The target is a DUF4325 domain-containing protein from Alphaproteobacteria.

Target sequence: MTEISIARDFSRTPGGRFRRHGPFSGEDFRERHLEGALVAALKSGEPIVIQFDGVAGLPSSFLEEAFGGLVRRHPNESVVRLLQFSATERALLPYVALAKQYVQEAAVSA

Starting minibinder: SKNEKKKEFLLKFLAGMIKKLKKKGKKELAKTIAKLYKLVKKIDPDLILQMMTMVVMDLEELAQDDDDDNKEDVKKFLNEAKYVKQVLENQ

A model of the two together, with the target as the first chain:
Amino acid sequence: MTEISIARDFSRTPGGRFRRHGPFSGEDFRERHLEGALVAALKSGEPIVIQFDGVAGLPSSFLEEAFGGLVRRHPNESVVRLLQFSATERALLPYVALAKQYVQEAAVSA
Amino acid sequence: SKNEKKKEFLLKFLAGMIKKLKKKGKKELAKTIAKLYKLVKKIDPDLILQMMTMVVMDLEELAQDDDDDNKEDVKKFLNEAKYVKQVLENQ
Repeated sequence: MTEISIARDFSRTPGGRFRRHGPFSGEDFRERHLEGALVAALKSGEPIVIQFDGVAGLPSSFLEEAFGGLVRRHPNESVVRLLQFSATERALLPYVALAKQYVQEAAVSA
Repeated sequence: SKNEKKKEFLLKFLAGMIKKLKKKGKKELAKTIAKLYKLVKKIDPDLILQMMTMVVMDLEELAQDDDDDNKEDVKKFLNEAKYVKQVLENQ
């Protein structure tokens, strides 16, 4: 099991969709953290757990590019099964729900 | 409840933006704002301040990314959204 903490391993305040929108974008997170973790998870069969605790705020576009984008770039059914989203703070539950929704929407469109 | 009223206000604010953008013929920008509307509509009213923060951040991104024709409209909406967020935080 691989755990990636957005707050600890990337940013407490991620940016928008693309690198042109600034540092810590969804594109940046996907390419720097998610792509490598996906390669390992596909080989091991163990999930990638995305930890939201500690995040102070993020735009919806970050979530869509990071997680929706991952599914679109890897139209393999296993990506959807391998991504898990976690938060213990109630204020972060909307982000978890949106990440799950974007993953599901991207999988349907593939 | 107080949070249900805050959610209703935010939804009306976003709907007004969509209507204004459609009248100006800015259909793609209106579609983008409509996606934010749908996100806010699904969220538990008790979490509305977190959603307002996200909306402000998405509008900030749009203000960076749009061409000159859209920038003034998005900046105006962003300023209104920031004001609304401050009011909601102080209640």

Every structure and binding outcome here comes from computation rather than experiment.

## Variant 1: position 54

If the binder is edited by Met54→Tyr, it is predicted to bind far less strongly. Met54, on helix 3, lies against target Pro59, Ser60, Tyr95 and Leu98. Tyrosine instead meets target Gly57 through Pro59, and the binder shifts, breaking its Asp44 salt bridge to target Arg90. The rigid ring probably cannot fit where flexible methionine does.

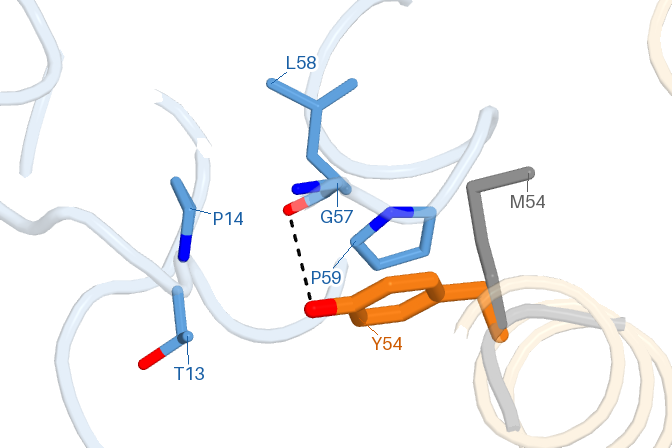
Met54→Tyr near target Gly57, Leu58 and Pro59, with the old binder laid onto the new pose (old side chain gray, new orange, target blue). The close-ups each come from a single predicted structure, whose polar contacts are dashed; the text follows the consensus of the predictions, so the two can differ.

## Variant 2: position 65

If Asp65→Tyr is introduced, the predicted verdict is essentially no change. This helix 3 residue gives up a salt bridge to target Arg20 but still touches His21 and now hydrogen-bonds to its backbone, which may compensate.

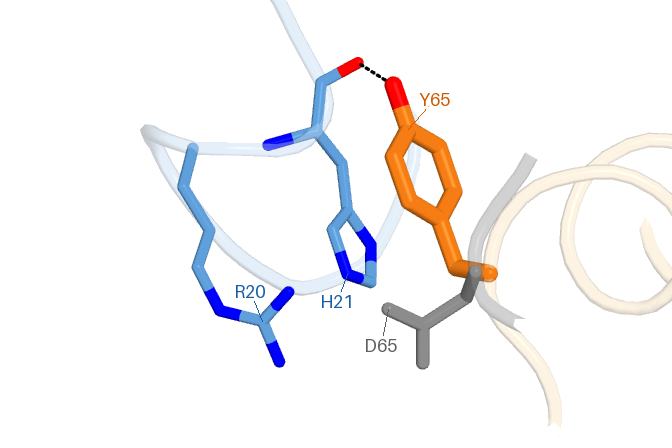
Asp65→Tyr beside target Arg20 and His21.

## Variant 3: positions 39, 42, 54 and 57

With Leu39→Ala/Lys42→Arg/Met54→Gln/Met57→Arg, affinity is expected to fall sharply. No reliable complex emerges. In the parent, Leu39 and the two methionines cover target Gly57 through Ser60, Tyr95 and Leu98. Smaller or polar replacements probably suit this largely nonpolar surface poorly, though no single mutation can be blamed.

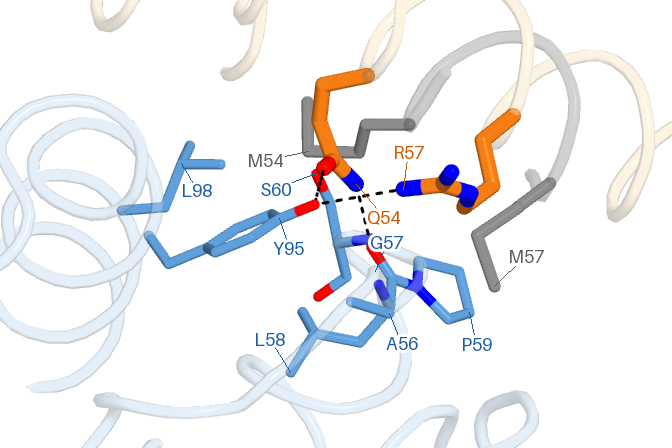
Met54→Gln/Met57→Arg near target Gly57 through Ser60, Tyr95 and Leu98.

## Variant 4: position 61

Compared with the parent, Glu61→Asp produces tighter predicted binding. The shorter acid on helix 3 keeps the hydrogen bonds to target His21, Ser61 and the Arg17 backbone, while no longer pressing against His21. No new contact explains the gain, although a less flexible side chain may cost less to hold in place. This variant becomes the parent.

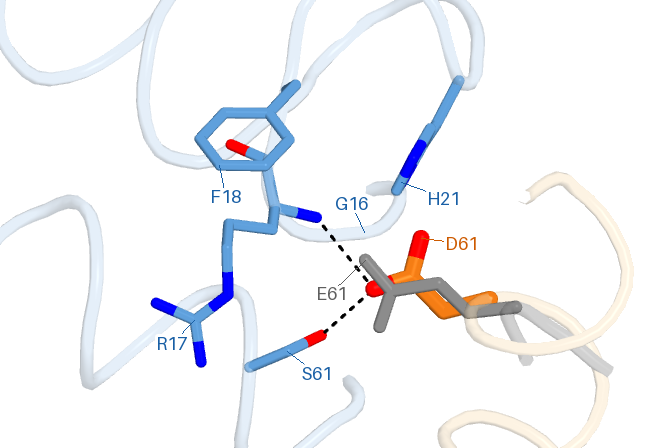
Glu61→Asp among target Gly16, Arg17, His21 and Ser61.

## Variant 5: positions 44, 46, 54 and 61

Edited by Asp44→Asn/Asp46→Ser/Met54→Phe/Asp61→Gln, the binder is predicted to bind much more weakly. It cannot be placed with confidence. Both loop charges that pair with target Arg90 disappear, position 54 again carries a ring, and the short acid by target Ser61 is gone. Any of these could contribute.

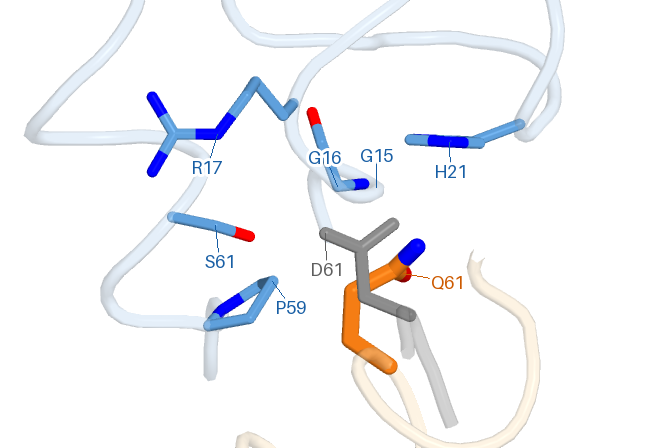
Asp61→Gln near target Gly16, Arg17, His21 and Ser61.

## Variant 6: positions 36, 39, 46 and 58

If Leu36→Tyr/Leu39→Phe/Asp46→Glu/Asp58→Asn is introduced, the computed verdict is severe impairment. Without a dependable pose, the cause is uncertain. Two new rings may crowd helix 2, and asparagine may not reproduce the hydrogen bonds from binder Asp58 to target Ser60 and Ser61.

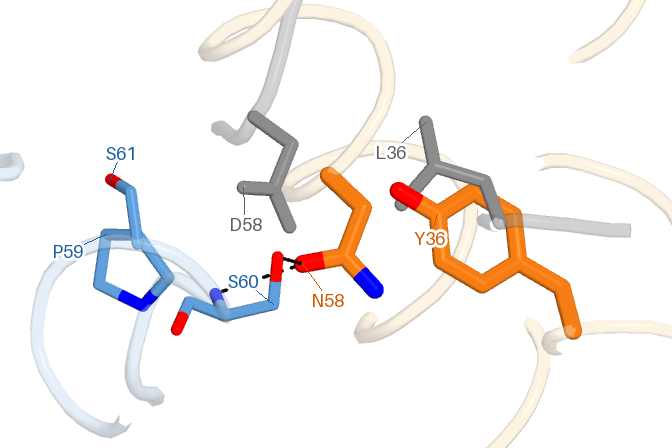
Asp58→Asn/Leu36→Tyr beside target Pro59, Ser60 and Ser61.

## Variant 7: positions 47, 50, 58 and 65

With Leu47→Tyr/Gln50→Phe/Asp58→Met/Asp65→Tyr, predicted affinity drops steeply. Again no convincing complex forms. Phenylalanine and methionine cannot replace the parent's hydrogen bonds from Gln50 to target Tyr95 and from Asp58 to target Ser60 and Ser61. Added bulk near target Pro94 could also matter.

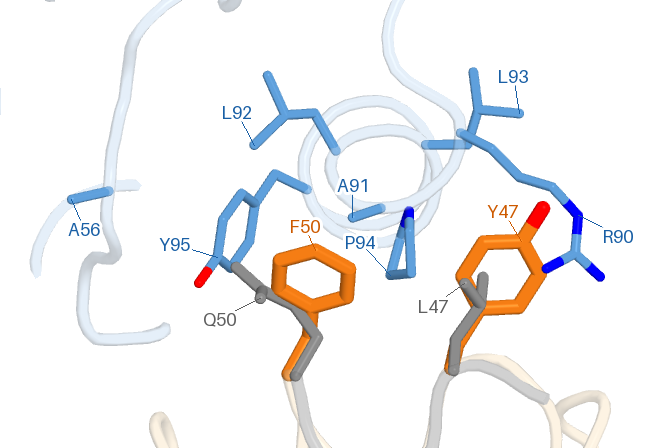
Gln50→Phe/Leu47→Tyr near target Arg90 through Tyr95, with the variant laid onto the parent's pose.

## Variant 8: position 53

Relative to the parent, Thr53→Lys gives roughly equivalent modelled binding. Threonine on helix 3 has no lasting target contact, whereas lysine reaches the backbone of target Ala56. A hydrogen bond from so mobile a side chain may be worth little.

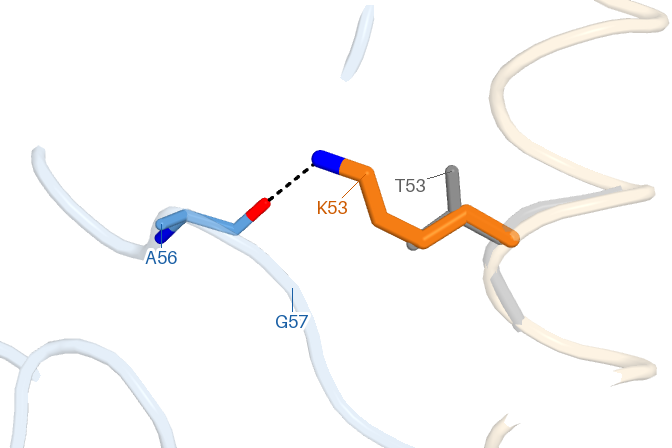
Thr53→Lys beside target Ala56 and Gly57.

## Variant 9: positions 35, 50, 57 and 65

If the binder carries Lys35→Asn/Gln50→Val/Met57→Ile/Asp65→Asn, it is predicted to bind more strongly. On helix 2, where Lys35 had no stable partner, Asn35 rests against target Tyr102 and hydrogen-bonds to Glu105 and, through its own backbone, Gln101. Val50 trades target Tyr95 for Pro94, Ile57 still covers target Gly57 through Pro59, and Asn65 touches target His21 without the Arg20 salt bridge.

The pose shifts, bringing binder Leu39 and Met54 onto target Pro94 as Met54 leaves Pro59, Ser60 and Leu98. Nonpolar enclosure of Pro94 and the new helix 2 contacts plausibly help, but the credit belongs to the whole set. This variant becomes the parent.

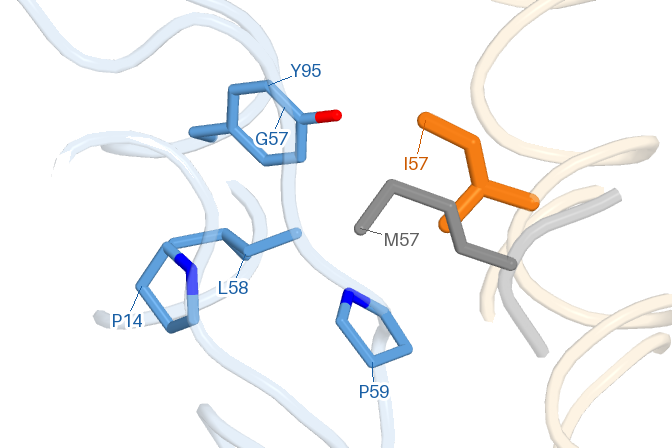
Met57→Ile against target Gly57, Leu58 and Pro59.

## Variant 10: position 42

If Lys42→Glu is introduced, the expected verdict is no real change. Lys42 on helix 2 only grazes target Gln101, and glutamate finds no steady partner. Binder Asn35 loses its hydrogen bond to target Glu105, apparently at little cost.

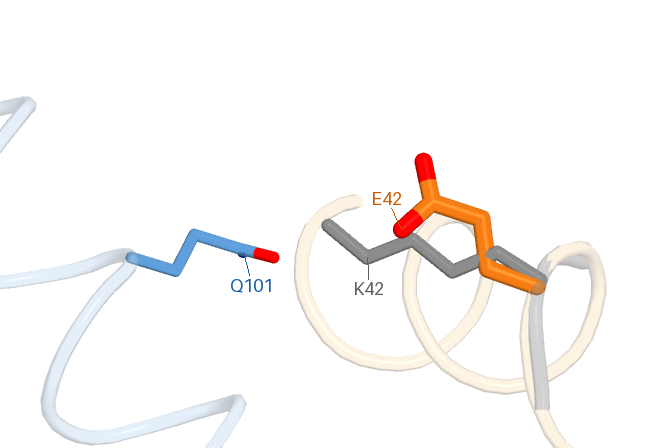
Lys42→Glu near target Gln101.

## Variant 11: position 52

In the event of Met52→Ile, predicted affinity stays about level. Neither side chain engages the target from this helix 3 position. Contacts from binder Lys38 to target Gln101 and binder Ile57 to target Gly57 lapse, suggesting that both are dispensable.

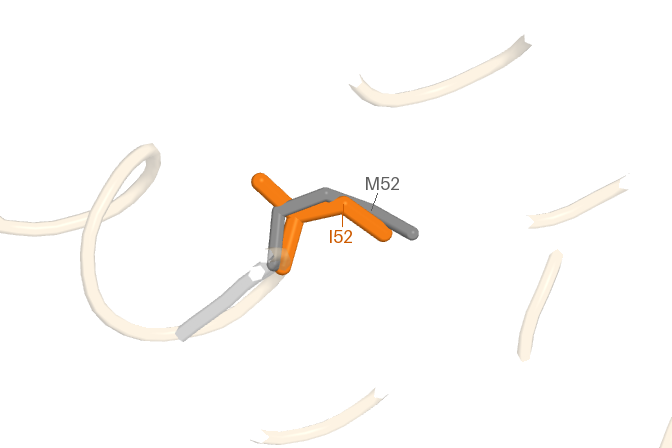
Met52→Ile, with no target residue close enough to draw.

## Variant 12: position 47

Against the parent, Leu47→Asp produces looser predicted binding. The loop leucine lies against target Arg90 and Pro94. Aspartate exchanges that packing for a salt bridge to Arg90, and helix 2 loses contacts with target Gln101 and Glu105. Charge pairing seems a poor substitute for nonpolar coverage here.

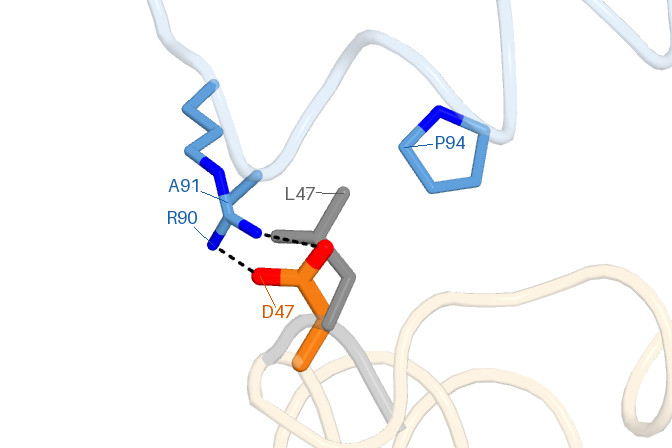
Leu47→Asp beside target Arg90, Ala91 and Pro94.

## Variant 13: positions 35, 38, 51 and 89

Edited by Asn35→Lys/Lys38→Asn/Met51→Leu/Glu89→Lys, the binder is expected to bind less strongly. Lys35 forms a salt bridge with target Glu105, but positions 35 and 38 both release target Gln101. Leu51 keeps contact with target Pro94 while binder Leu39 loses it, and position 89 on helix 4 remains unengaged. Poorer seating of helix 2 may be responsible, though no mutation is isolated.

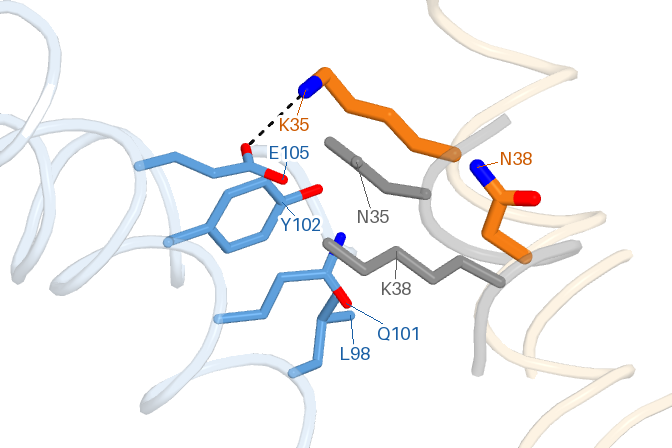
Asn35→Lys/Lys38→Asn near target Leu98, Gln101, Tyr102 and Glu105.

## Variant 14: position 47

If Leu47→Val is introduced, the modelled verdict is impairment. Valine touches target Arg90 but falls short of Pro94, and helix 2 again loses contacts with target Gln101 and Glu105. A regained salt bridge from binder Asp46 to target Arg90 does not make up the difference. As with aspartate, the likely problem is lost reach to Pro94.

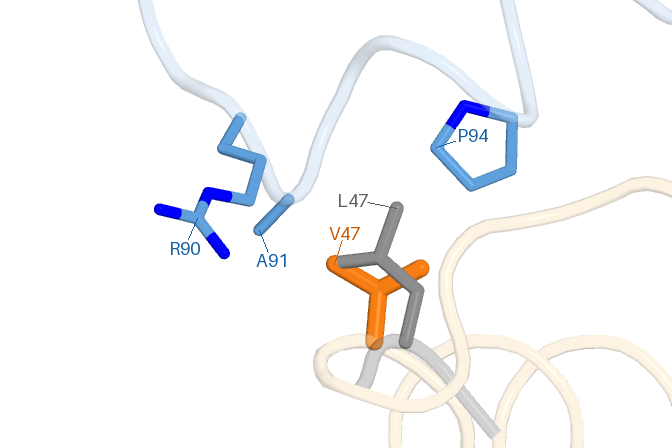
Leu47→Val beside target Arg90, Ala91 and Pro94.

## Variant 15: positions 39, 61, 65 and 67

With Leu39→Gly/Asp61→Ser/Asn65→Phe/Asp67→Glu, computed affinity decreases greatly. Gly39 has no side chain to cover target Pro94 and Leu98, and Ser61 on the binder lacks the parent's hydrogen bond to target Ser61. In the shifted pose, Phe65 spreads over target His21 through Pro23, while loop residue Glu67 has no stable partner. The losses, perhaps with glycine destabilizing helix 2, seem to outweigh the new contacts.

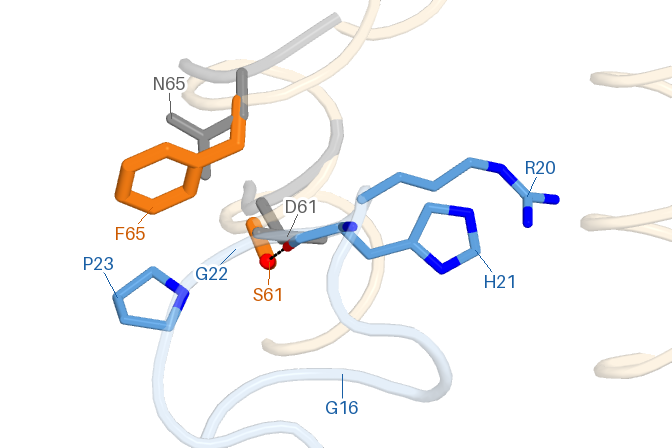
Asn65→Phe/Asp61→Ser near target Gly16 and Arg20 through Pro23, with the old binder laid onto the new pose.

## Variant 16: position 43

Compared with the parent, Ile43→Phe produces about equivalent predicted binding. The ring extends from a previously unengaged loop position to target Leu93, Pro94 and Ala97. Meanwhile binder Met51 leaves Pro94, and binder Asn35 and Lys38 release target Gln101, so gains and losses may cancel. The parent is retained.

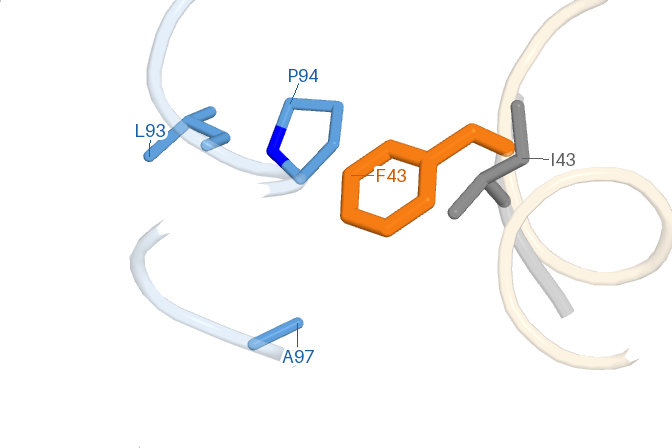
Ile43→Phe against target Leu93, Pro94 and Ala97.

## The resulting design

The best design is variant 9, carrying Lys35→Asn/Gln50→Val/Met57→Ile/Glu61→Asp/Asp65→Asn. Its interface is modelled with confidence, and its predicted binding is far better than that of the starting design.

Final sequence: SKNEKKKEFLLKFLAGMIKKLKKKGKKELAKTIANLYKLVKKIDPDLILVMMTMVVIDLEDLAQNDDDDNKEDVKKFLNEAKYVKQVLENQ

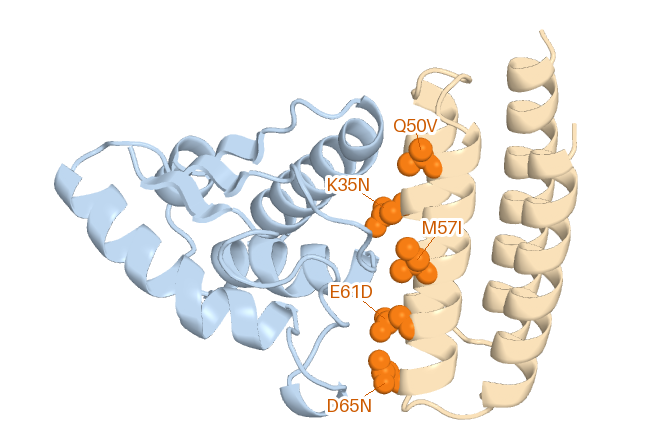
The final complex, with the target pale blue, the binder pale orange and side chains that differ from the start as orange spheres.

## What the target wants

The predictions favor nonpolar coverage of target Pro94 and its neighbors by binder Leu39, Leu47, Val50, Met51 and Met54, with Ile57 over target Gly57 through Pro59. Single mutations give the clearest guidance: keep leucine at 47 over valine or aspartate, and methionine at 54 over tyrosine.

Around this core, they favor short polar side chains. Binder Asp58 and Asp61 hydrogen-bond to target Ser60 and Ser61, binder Asp44 pairs with target Arg90, and binder Asn35 meets target Gln101, Tyr102 and Glu105. Of these, only the preference for aspartate over glutamate at 61 is tested alone.

Binder positions 42, 43, 52, 53 and 65 tolerate the single mutations tried, without benefit. The predictions argue against combinations that shrink Leu39 or remove the acids at 58 or 61, and against trading core packing for a salt bridge.